# Mutating an antibody Fv against a carrier domain-containing protein

The target was a carrier domain-containing protein from Actinomycetes.

Target sequence: MTSVEDLCTLISGQITWGRGQSPQQLTPDTMLLEMGLLDSLAIMQIVTALNSQAGIVLPDTEIVAANFRSPAALWKLIESLPAGATQ

Starting Fv, numbered sequentially along each chain: VH: EVQLVQSGAEVKKPGESLKISCKGSGYTFTNYGLGWVRQMPGKGLEWMGIIFPRGSLTRYSPSFQGQVTISADKSITTAYLQWSSLKASDTAMYYCARLSESNPLFFIDLWGQGTLVTVSS VL: DIVMTQTPLSSPVTLGQPASISCRSSQSVPNGFGIYGLSWLQQRPGQPPRLLIYEISNRASGVPDRFSGSGAGTDFTLKISRVEAEDVGVYYCMQSSIISATFGGGTKVEIK

Predicted structure:
């Protein structure tokens, strides 16, 4: 995981796209919550994928709505994590 | 119709293991998270943890991390709460709780009837 | 760590009179698009909890309109406009995150 664009791809893979929807390319500024793209299950799938695919462990205290409003918001959290949390 | 049905009351001794169950029916089990809530005698409600049965994704409250195991069996639409070694302080009512599907900040829209666990020497 | 403080601890009420229950969160609830994780639960004697109010002010299905919720920021209120005998029980506020919930300590409503 080296860019916010990599994060966008990871997030898109965890969304259950609705009937008649094609998976969309996300941008760093996509308003994930406002657009109704994420529920609790999708958010937990993103958290799990960050760990299994990128070795990034989010503290449970940071698993809050504010950090999932957009890919850019989540990327800012990831960049702020201590080096040991990015294993 | 739509309901959570929990296993019956348990009387145990300290050191014994226990697994209690919560069966969901009348809805698509894998679309909802399920939580467990403890109520000690005469006390308030305490959040224990959550499972999302799709993918068996679990998270525990810090007070309960390492104290219990939460699991689910999707094929029989059942979630479980398990102790490897009960303590007298585990005496409580235990509820399972279904989380709303459509809001990332959940609310609990369905409760099981509760399972009374009594642990005494 | 969020702490939910309810007042009063006990609310003895004359039948037909109003009751008001306050809940204060130790942290302001983030607001992005009306997304709020604040709920009110009722637990009648010997029964499991049930949902009364979700997202601060929305009544759950089958909840009478004598129950109303309000609030913002850190301060929230549940009101019962005219207490009935069936309203006896313990009321909890609950604040949820994505993966957890925190309950208030409860307010016992009883008929005096």
């Amino acid at each position: 995981m080296t860019s916010v664009e990599d994060l966008c791809t990871l997030i898109s893979g965890q969304i259950t796209w609705g009937r008649g929807q094609s998976p969309q390319q996300l941008t760093p500024d996509t308003m994930l919550l406002e657009m109704g793209l994420l529920d609790s299950l999708a958010i937990m799938q993103i958290v799990t994928a960050l760990n299994s695919q990128a070795g990034i462990v989010l503290p449970d205290t940071e698993i809050v709505a504010a950090n999932f409003r957009s890919p850019a918001a989540l990327w800012k959290l990831i960049e702020s994590l201590p080096a040991g949390a990015t294993q | 119709e739509v309901q959570l049905v929990q296993s019956g009351a348990e009387v145990k001794k300290p050191g014994e293991s226990l697994k209690i169950s919560c069966k969901g029916s009348g809805y698509t089990f894998t679309n909802y998270g399920l939580g467990w809530v403890r109520q000690m005698p005469g006390k308030g409600l305490e959040w224990m943890g959550i499972i999302f049965p799709r993918g068996s994704l679990t998270r525990y409250s810090p007070s309960f991390q390492g104290q219990v195991t939460i699991s689910a069996d999707k094929s029989i639409t059942t979630a479980y709460l398990q102790w490897s070694s009960l303590k007298a302080s585990d005496t409580a009512m235990y509820y399972c709780a279904r989380l709303s599907e459509s809001n990332p900040l959940f609310f609990i829209d369905l409760w099981g009837q509760g399972t009374l666990v009594t642990v005494s020497s | 760590d969020i702490v939910m403080t309810q007042t009063p601890l006990s609310s003895p009420v004359t039948l037909g009179q109003p009751a008001s229950i306050s809940c204060r969160s130790s942290q302001s609830v983030p607001n992005g698009f009306g997304i709020y994780g604040l709920s009110w639960l009722q637990q009648r004697p010997g029964q499991p909890p049930r949902l009364l109010i979700y997202e601060i002010s929305n009544r759950a299905s089958g909840v009478p309109d004598r129950f109303s919720g309000s609030g913002a920021g850190t301060d929230f209120t549940l009101k019962i406009s005219r207490v009935e005998a069936e309203d006896v029980g313990v009321y909890y506020c609950m604040q949820s995150s994505i993966i957890s919930a925190t309950f208030g300590g409860g307010t016992k409503v009883e008929i005096k």

Nothing here was measured; every structure and outcome is a computed prediction.

Variant 1. VL G32I replaced a CDR-L1 glycine that had no steady contact with the target. With this mutation, engagement was predicted to be enhanced, and the variant became the parent, the design on which further mutations were made. The isoleucine packed against target L33 and E34, and VH S102 and VL I98 gained backbone hydrogen bonds to the target. A nonpolar side chain probably helped by covering surface that glycine could not reach.

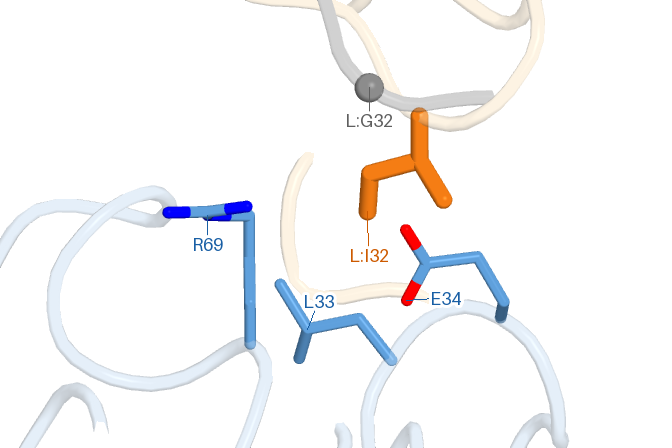
VL G32I beside target L33, E34 and R69, with the old side chain gray, the new one orange and target residues blue. In every panel, a dashed line is a polar contact in that particular model; the description keeps to bonds found in a majority of the models.

Variant 2. VL I98T changed a CDR-L3 residue that lay against target S40, I43, I63 and V64 and made a backbone hydrogen bond to S40. Frankly, the mutant looked like a large step backward in predicted binding, and it was dropped. It could not be placed reliably on the target. Threonine is branched like isoleucine but smaller and polar, which probably suited this mostly hydrophobic patch poorly.

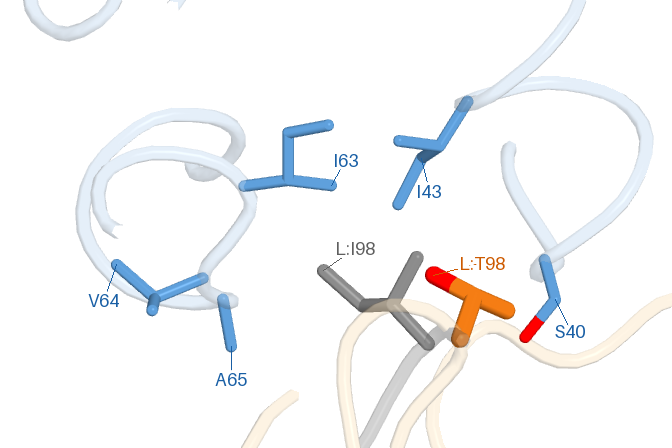
VL I98T laid onto the parent's pose, near target S40, I43, I63 and V64.

Variant 3. VH G55K put lysine at a CDR-H2 position with no lasting target contact. The computed verdict was roughly neutral for binding, and the parent stayed. The lysine only grazed target Q14, apparently adding too little to matter.

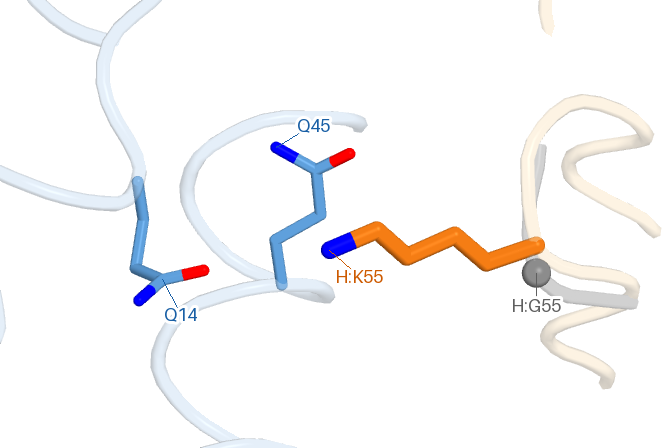
VH G55K with target Q14 and Q45.

Variant 4. VH F52M was paired with VL I32Y. The CDR-H2 phenylalanine had touched target S40, L41 and M44, and the isoleucine target L33 and E34. When both were applied, binding was expected to weaken sharply, so neither was kept. Methionine retained the same partners, while tyrosine met target L33 and A65 and hydrogen-bonded to the L33 backbone. In CDR-H3, VH P104 lost target I43. Trading a rigid ring for a flexible chain may have been costly, but so may the added bulk at VL 32.

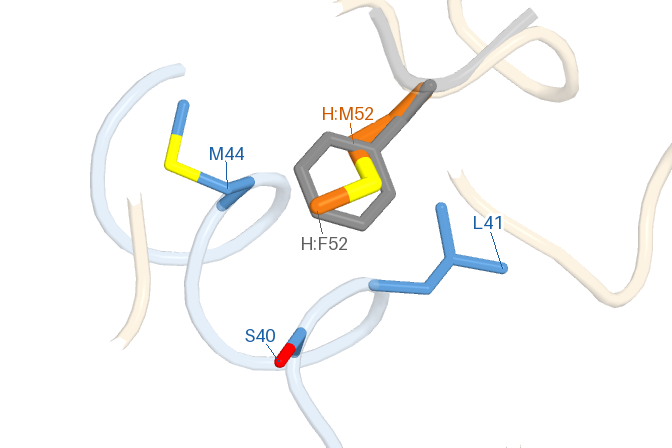
VH F52M with target S40, L41 and M44.

Variant 5. VH L57T came with VL I98H. The CDR-H2 leucine had rested on target M44, Q45 and T48, and the isoleucine on target S40, I43, I63 and V64. With these mutations, engagement was predicted to be severely impaired, and the parent was retained. No dependable bound structure emerged. Both mutations put polar groups where aliphatic side chains had packed, plausibly undermining two hydrophobic contacts at once.

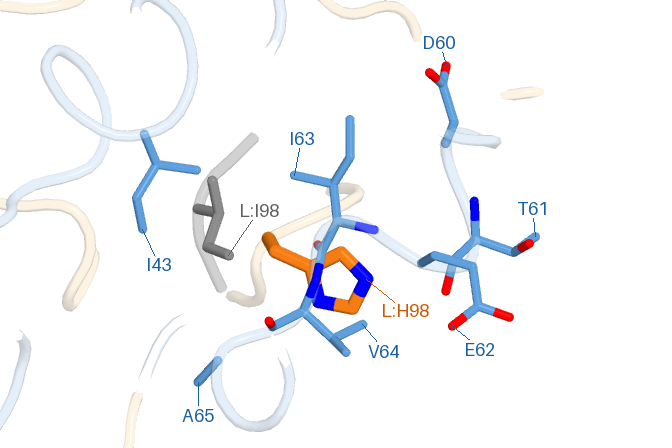
VL I98H laid onto the parent's pose, near target I43, I63, V64 and A65.

Variant 6. VH G55K was combined with VH P104V. The glycine had no regular partner, while the proline had touched target D39 and I43. This mutant looked like an improvement in predicted binding and became the parent. Valine kept both contacts and made a backbone hydrogen bond to target S40, lysine lay along target L41 and Q45, and VH E101 gained hydrogen bonds to target S40. Since G55K alone had been neutral, removing proline may have let CDR-H3 settle better, although the lysine's new contacts could also have contributed.

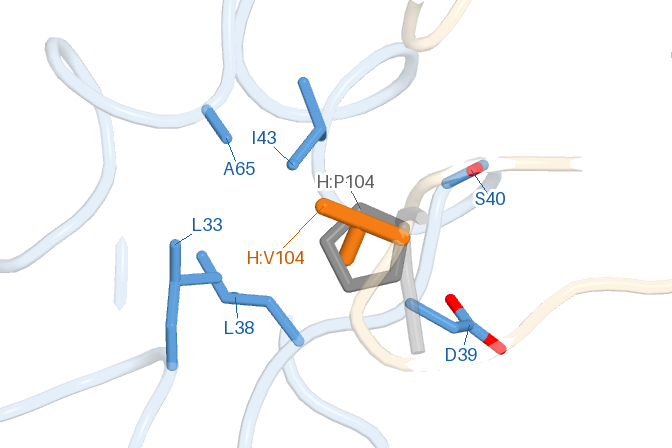
VH P104V with target D39, S40 and I43.

Variant 7. VH L57Y, E101Y and V104I were made together. Leucine had touched target M44 and Q45, glutamate had hydrogen-bonded to target S40, and valine had contacted target D39, S40 and I43. The computed verdict was strongly destabilizing for binding, and the set was discarded. VH Y57 added target L41, and VH I104 added target L33 and A65, but positions 101 and 104 lost their hydrogen bonds to target S40. VH K55 also lost its contacts. The extra packing probably could not repay these losses.

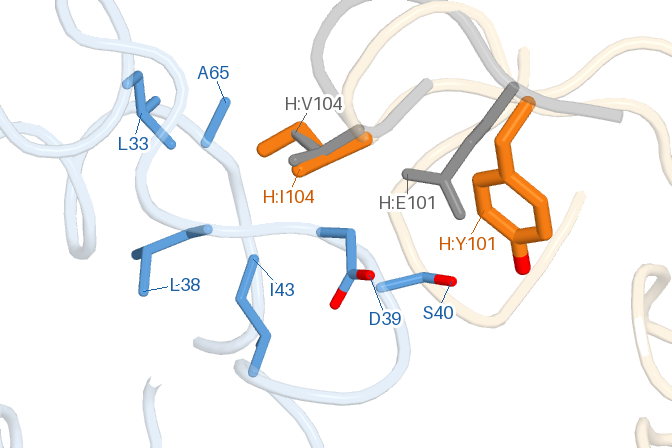
VH V104I and E101Y with target L33, D39, S40, I43 and A65.

Variant 8. VH R59Q accompanied VL F33Y. The CDR-H2 arginine had leaned on target M44 and formed a salt bridge with target D60, while the CDR-L1 phenylalanine had covered target L33 and E34. When the pair was applied, binding was expected to weaken greatly, and the parent stood. The Fv had no trustworthy placement. Neutral glutamine cannot form a salt bridge, a plausible cause, though the tyrosine's effect was not separated.

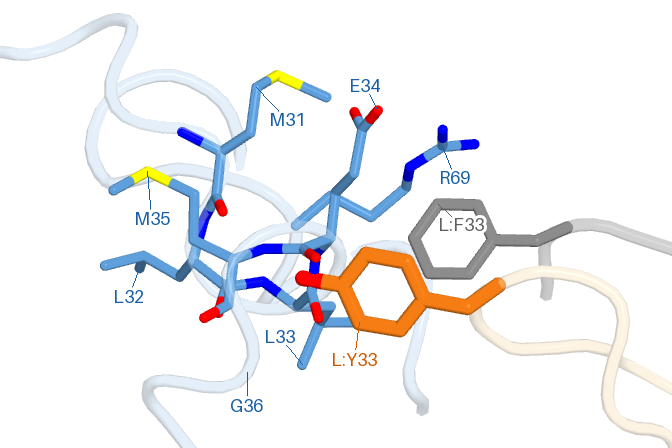
VL F33Y laid onto the parent's pose, near target M31, L33 and E34.

Variant 9. VH K55Y was joined by VL F33T and I98L. Lysine had touched target L41 and Q45, phenylalanine target L33 and E34, and isoleucine target S40, I43, I63 and V64. With all three, engagement was predicted to suffer badly, and none was carried forward. The bound arrangement was too uncertain to interpret. Leucine preserves hydrophobicity, so shape may matter at VL 98, but either accompanying mutation could have been responsible.

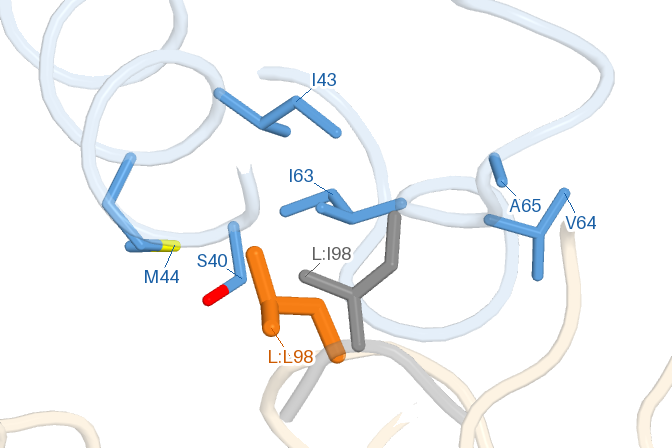
VL I98L with target S40, I43, I63 and V64.

Variant 10. VH L57F and F106L were combined with VL S97D. The leucine had touched target M44 and Q45, whereas VH F106 in CDR-H3 and VL S97 in CDR-L3 had no steady partners. The mutant looked like a step forward in modelled binding and became the parent. VH F57 spanned target L41, M44, Q45 and T48, VL D97 met target V64 and hydrogen-bonded to the A65 backbone, and VH L106 merely brushed target S40. Broader coverage of the helix and the new hydrogen bond were both plausible contributors.

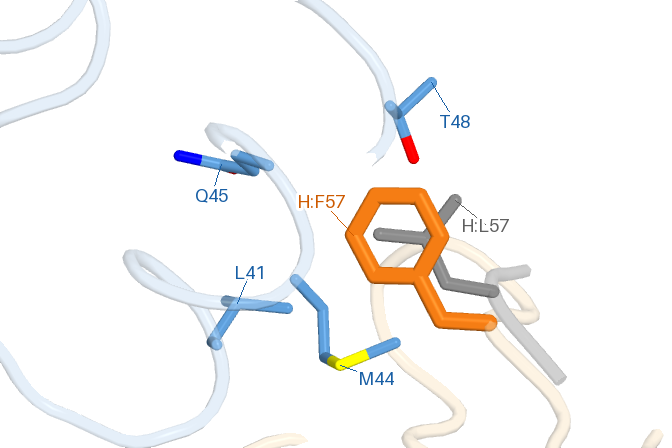
VH L57F with target L41, M44, Q45 and T48.

Variant 11. VH F57V and S102I came with VL I32F. The phenylalanine had covered target L41, M44, Q45 and T48, the CDR-H3 serine had no stable contact, and the isoleucine had touched target L33 and A65. The predicted effect was heavily destabilizing for binding, so the parent remained. VH V57 reached only target M44, VH I102 found no partner, and VL F32 shifted to target A65, A66 and R69. Uncovering the helix probably hurt, though the other mutations may have shared the blame.

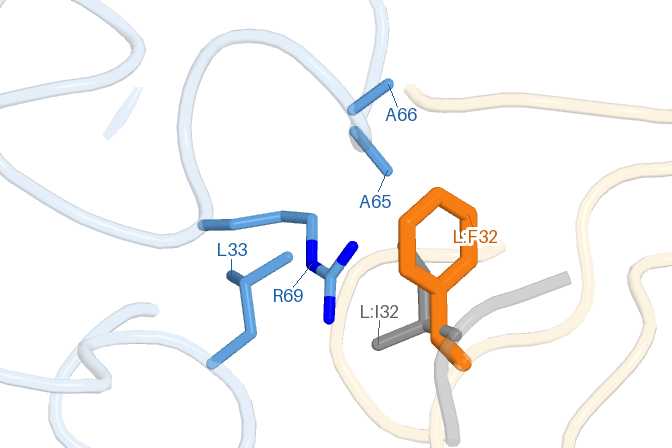
VL I32F with target L33, A65, A66 and R69.

Variant 12. VH G33A was paired with VH F57Y. The CDR-H1 glycine had no consistent target contact, and the phenylalanine had lain across target L41, M44, Q45 and T48. When both were applied, binding was expected to strengthen, and this became the parent. Tyrosine kept the same partners, alanine gained none, and VH F52 regained target L41. The contacts explained little, although alanine might have steadied the loops indirectly.

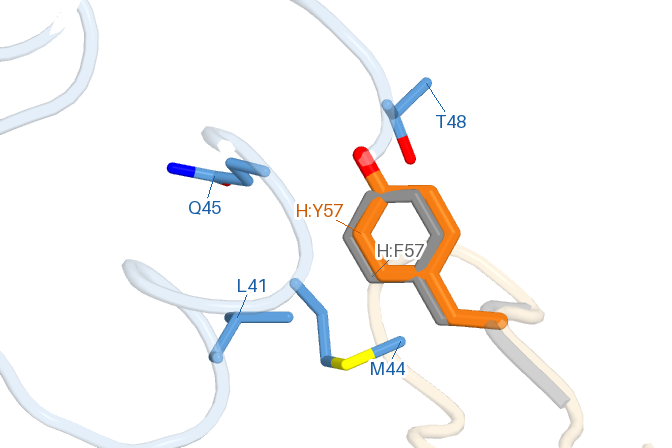
VH F57Y with target L41, M44, Q45 and T48.

Variant 13. VH N103S and V104L changed neighbors in CDR-H3. Asparagine had hydrogen-bonded to the backbone of target L33, and valine had touched target L33, D39 and I43. With these mutations, engagement was predicted to be greatly impaired, and both were dropped. Serine only skimmed target D39 and S40, leucine sat on target L33 and A65, and VH E101 lost its hold on target S40. The loop's hydrogen bonds seemed to depend on closely fitting side chains.

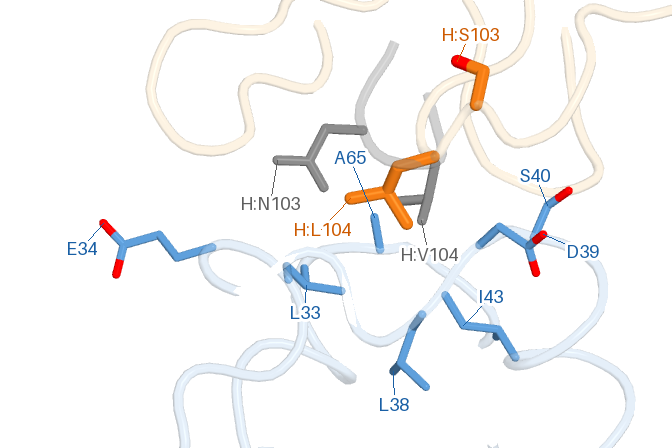
VH V104L and N103S with target L33, D39, S40, I43 and A65.

Variant 14. VH F52L and V104L were made with VL F33I. VH F52 had touched target S40, L41 and M44, the valine target L33, D39 and I43, and VL F33 target M31 and E34. The mutant looked like a major setback for predicted binding and was set aside. Both leucines kept the old partners, with VH L104 adding target A65, but VL I33 lost target M31 and VH N103 lost its hydrogen bond. Extra bulk at VH 104 may have displaced the loop, and removing two aromatic rings may have loosened the packing.

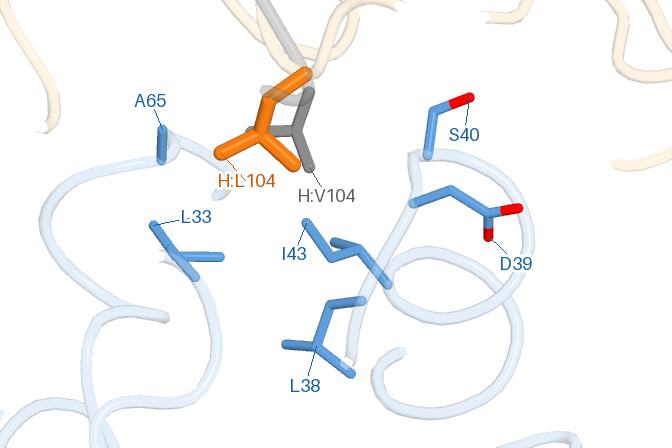
VH V104L with target L33, D39, I43 and A65.

Variant 15. VH Y57T replaced the ring lying over target L41, M44, Q45 and T48. The computed verdict was destabilizing for binding, and tyrosine stayed. Threonine made only glancing contact with target M44 and T48, and VH R54 lost target L41. As a single mutation, this gave the clearest sign that this helix face favored a large side chain.

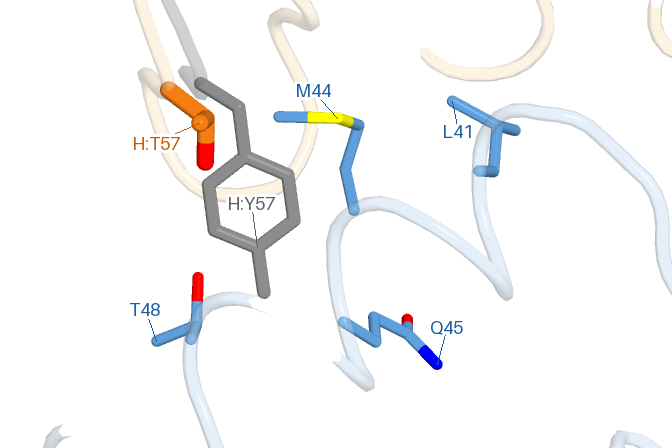
VH Y57T with target L41, M44, Q45 and T48.

Variant 16. VH Y57F came with VH R59I. Tyrosine had covered target L41, M44, Q45 and T48, while arginine had touched target M44 and paired with D60. When both were applied, binding was expected to weaken drastically, and the parent was kept. No convincing complex was obtained. Phenylalanine had served well at VH 57 in variant 10, so losing the arginine and its salt bridge was the likelier cause.

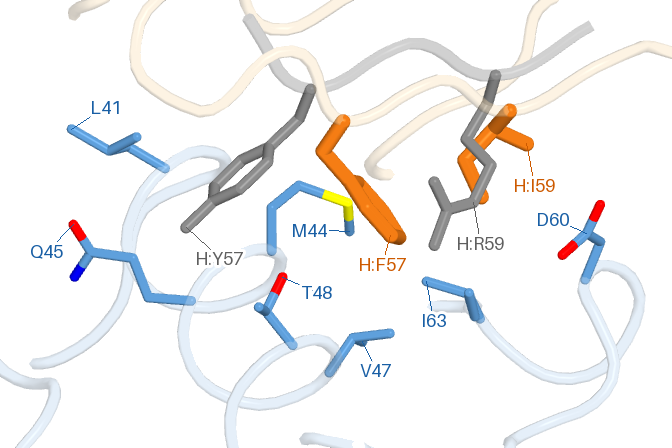
VH Y57F and R59I laid onto the parent's pose, near target L41, M44, T48 and D60.

Variant 17. VH R59Y was paired with VL F33I. Arginine had contacted target M44 and D60, and phenylalanine target M31 and E34. With this pair, engagement was predicted to be impaired, and neither was adopted. Tyrosine packed against target M44, D60 and I63 without a salt bridge, isoleucine kept only target E34, and VH Y57 lost target L41 and Q45. The new ring may have replaced arginine's bulk, but it could not supply the charge.

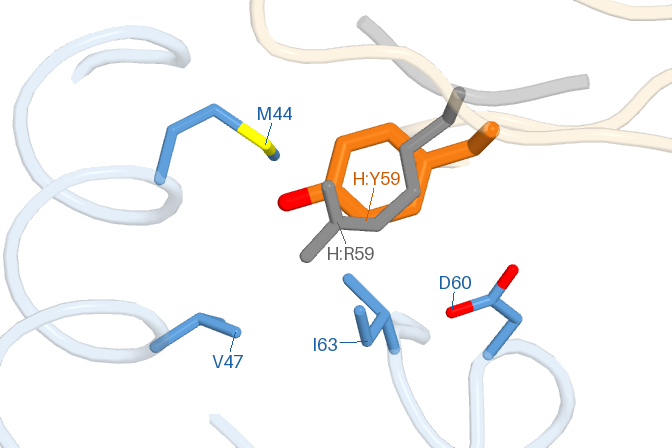
VH R59Y with target M44, D60 and I63.

Variant 18. VH R54E was combined with VL F33H and I99M. The CDR-H2 arginine had touched target L41, the phenylalanine target M31 and E34, and the CDR-L3 isoleucine target M44 and I63. The mutant looked like a step backward in modelled binding, leaving the parent in place. Glutamate still touched target L41, histidine kept only target E34, and methionine added target D60. Losing target M31 or adding negative charge against an acidic target might have hurt, but the contacts did not single out a cause.

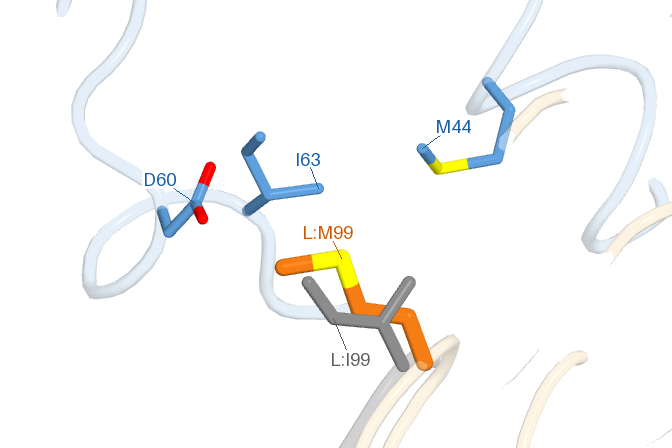
VL I99M with target M44, D60 and I63.

The best design was variant 12, predicted to bind far better than the starting Fv. It carried VH G33A, G55K, L57Y, P104V and F106L, together with VL G32I and S97D.

Final sequence: VH: EVQLVQSGAEVKKPGESLKISCKGSGYTFTNYALGWVRQMPGKGLEWMGIIFPRKSYTRYSPSFQGQVTISADKSITTAYLQWSSLKASDTAMYYCARLSESNVLLFIDLWGQGTLVTVSS VL: DIVMTQTPLSSPVTLGQPASISCRSSQSVPNIFGIYGLSWLQQRPGQPPRLLIYEISNRASGVPDRFSGSGAGTDFTLKISRVEAEDVGVYYCMQSDIISATFGGGTKVEIK

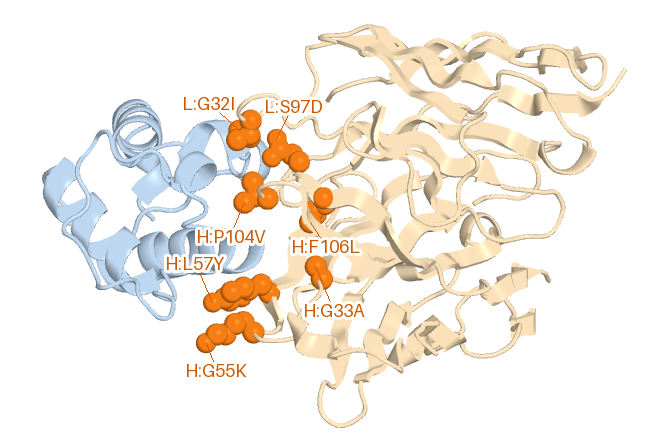
The final complex, with the target pale blue, the Fv pale orange and side chains that differ from the start as orange spheres.

Against this target, the predictions favored broad hydrophobic coverage held in place by a few polar links. The target helix bearing L41, M44, Q45 and T48 was best served by an aromatic ring at VH 57, alongside VH F52. The patch around target I43, I63 and V64 favored isoleucine at VL 98, supported by VL I99. Near target M31, L33 and E34, isoleucine at VL 32 outperformed glycine, with phenylalanine beside it at VL 33. The favored polar links ran from VH R59 to target D60, from VH E101 to target S40, from VH N103 to the target L33 backbone, and from VL D97 to the target A65 backbone. A compact valine at VH 104 fitted among them.

The predictions argued most directly against a small polar residue at VL 98 or VH 57. Variants that removed the VH 59 charge, enlarged VH V104, put a ring at VL 32, or replaced VH F52 or VL F33 also fared worse, though always in combination with other mutations. Extra contacts alone were a poor guide when they came at the expense of existing hydrogen bonds or the salt bridge.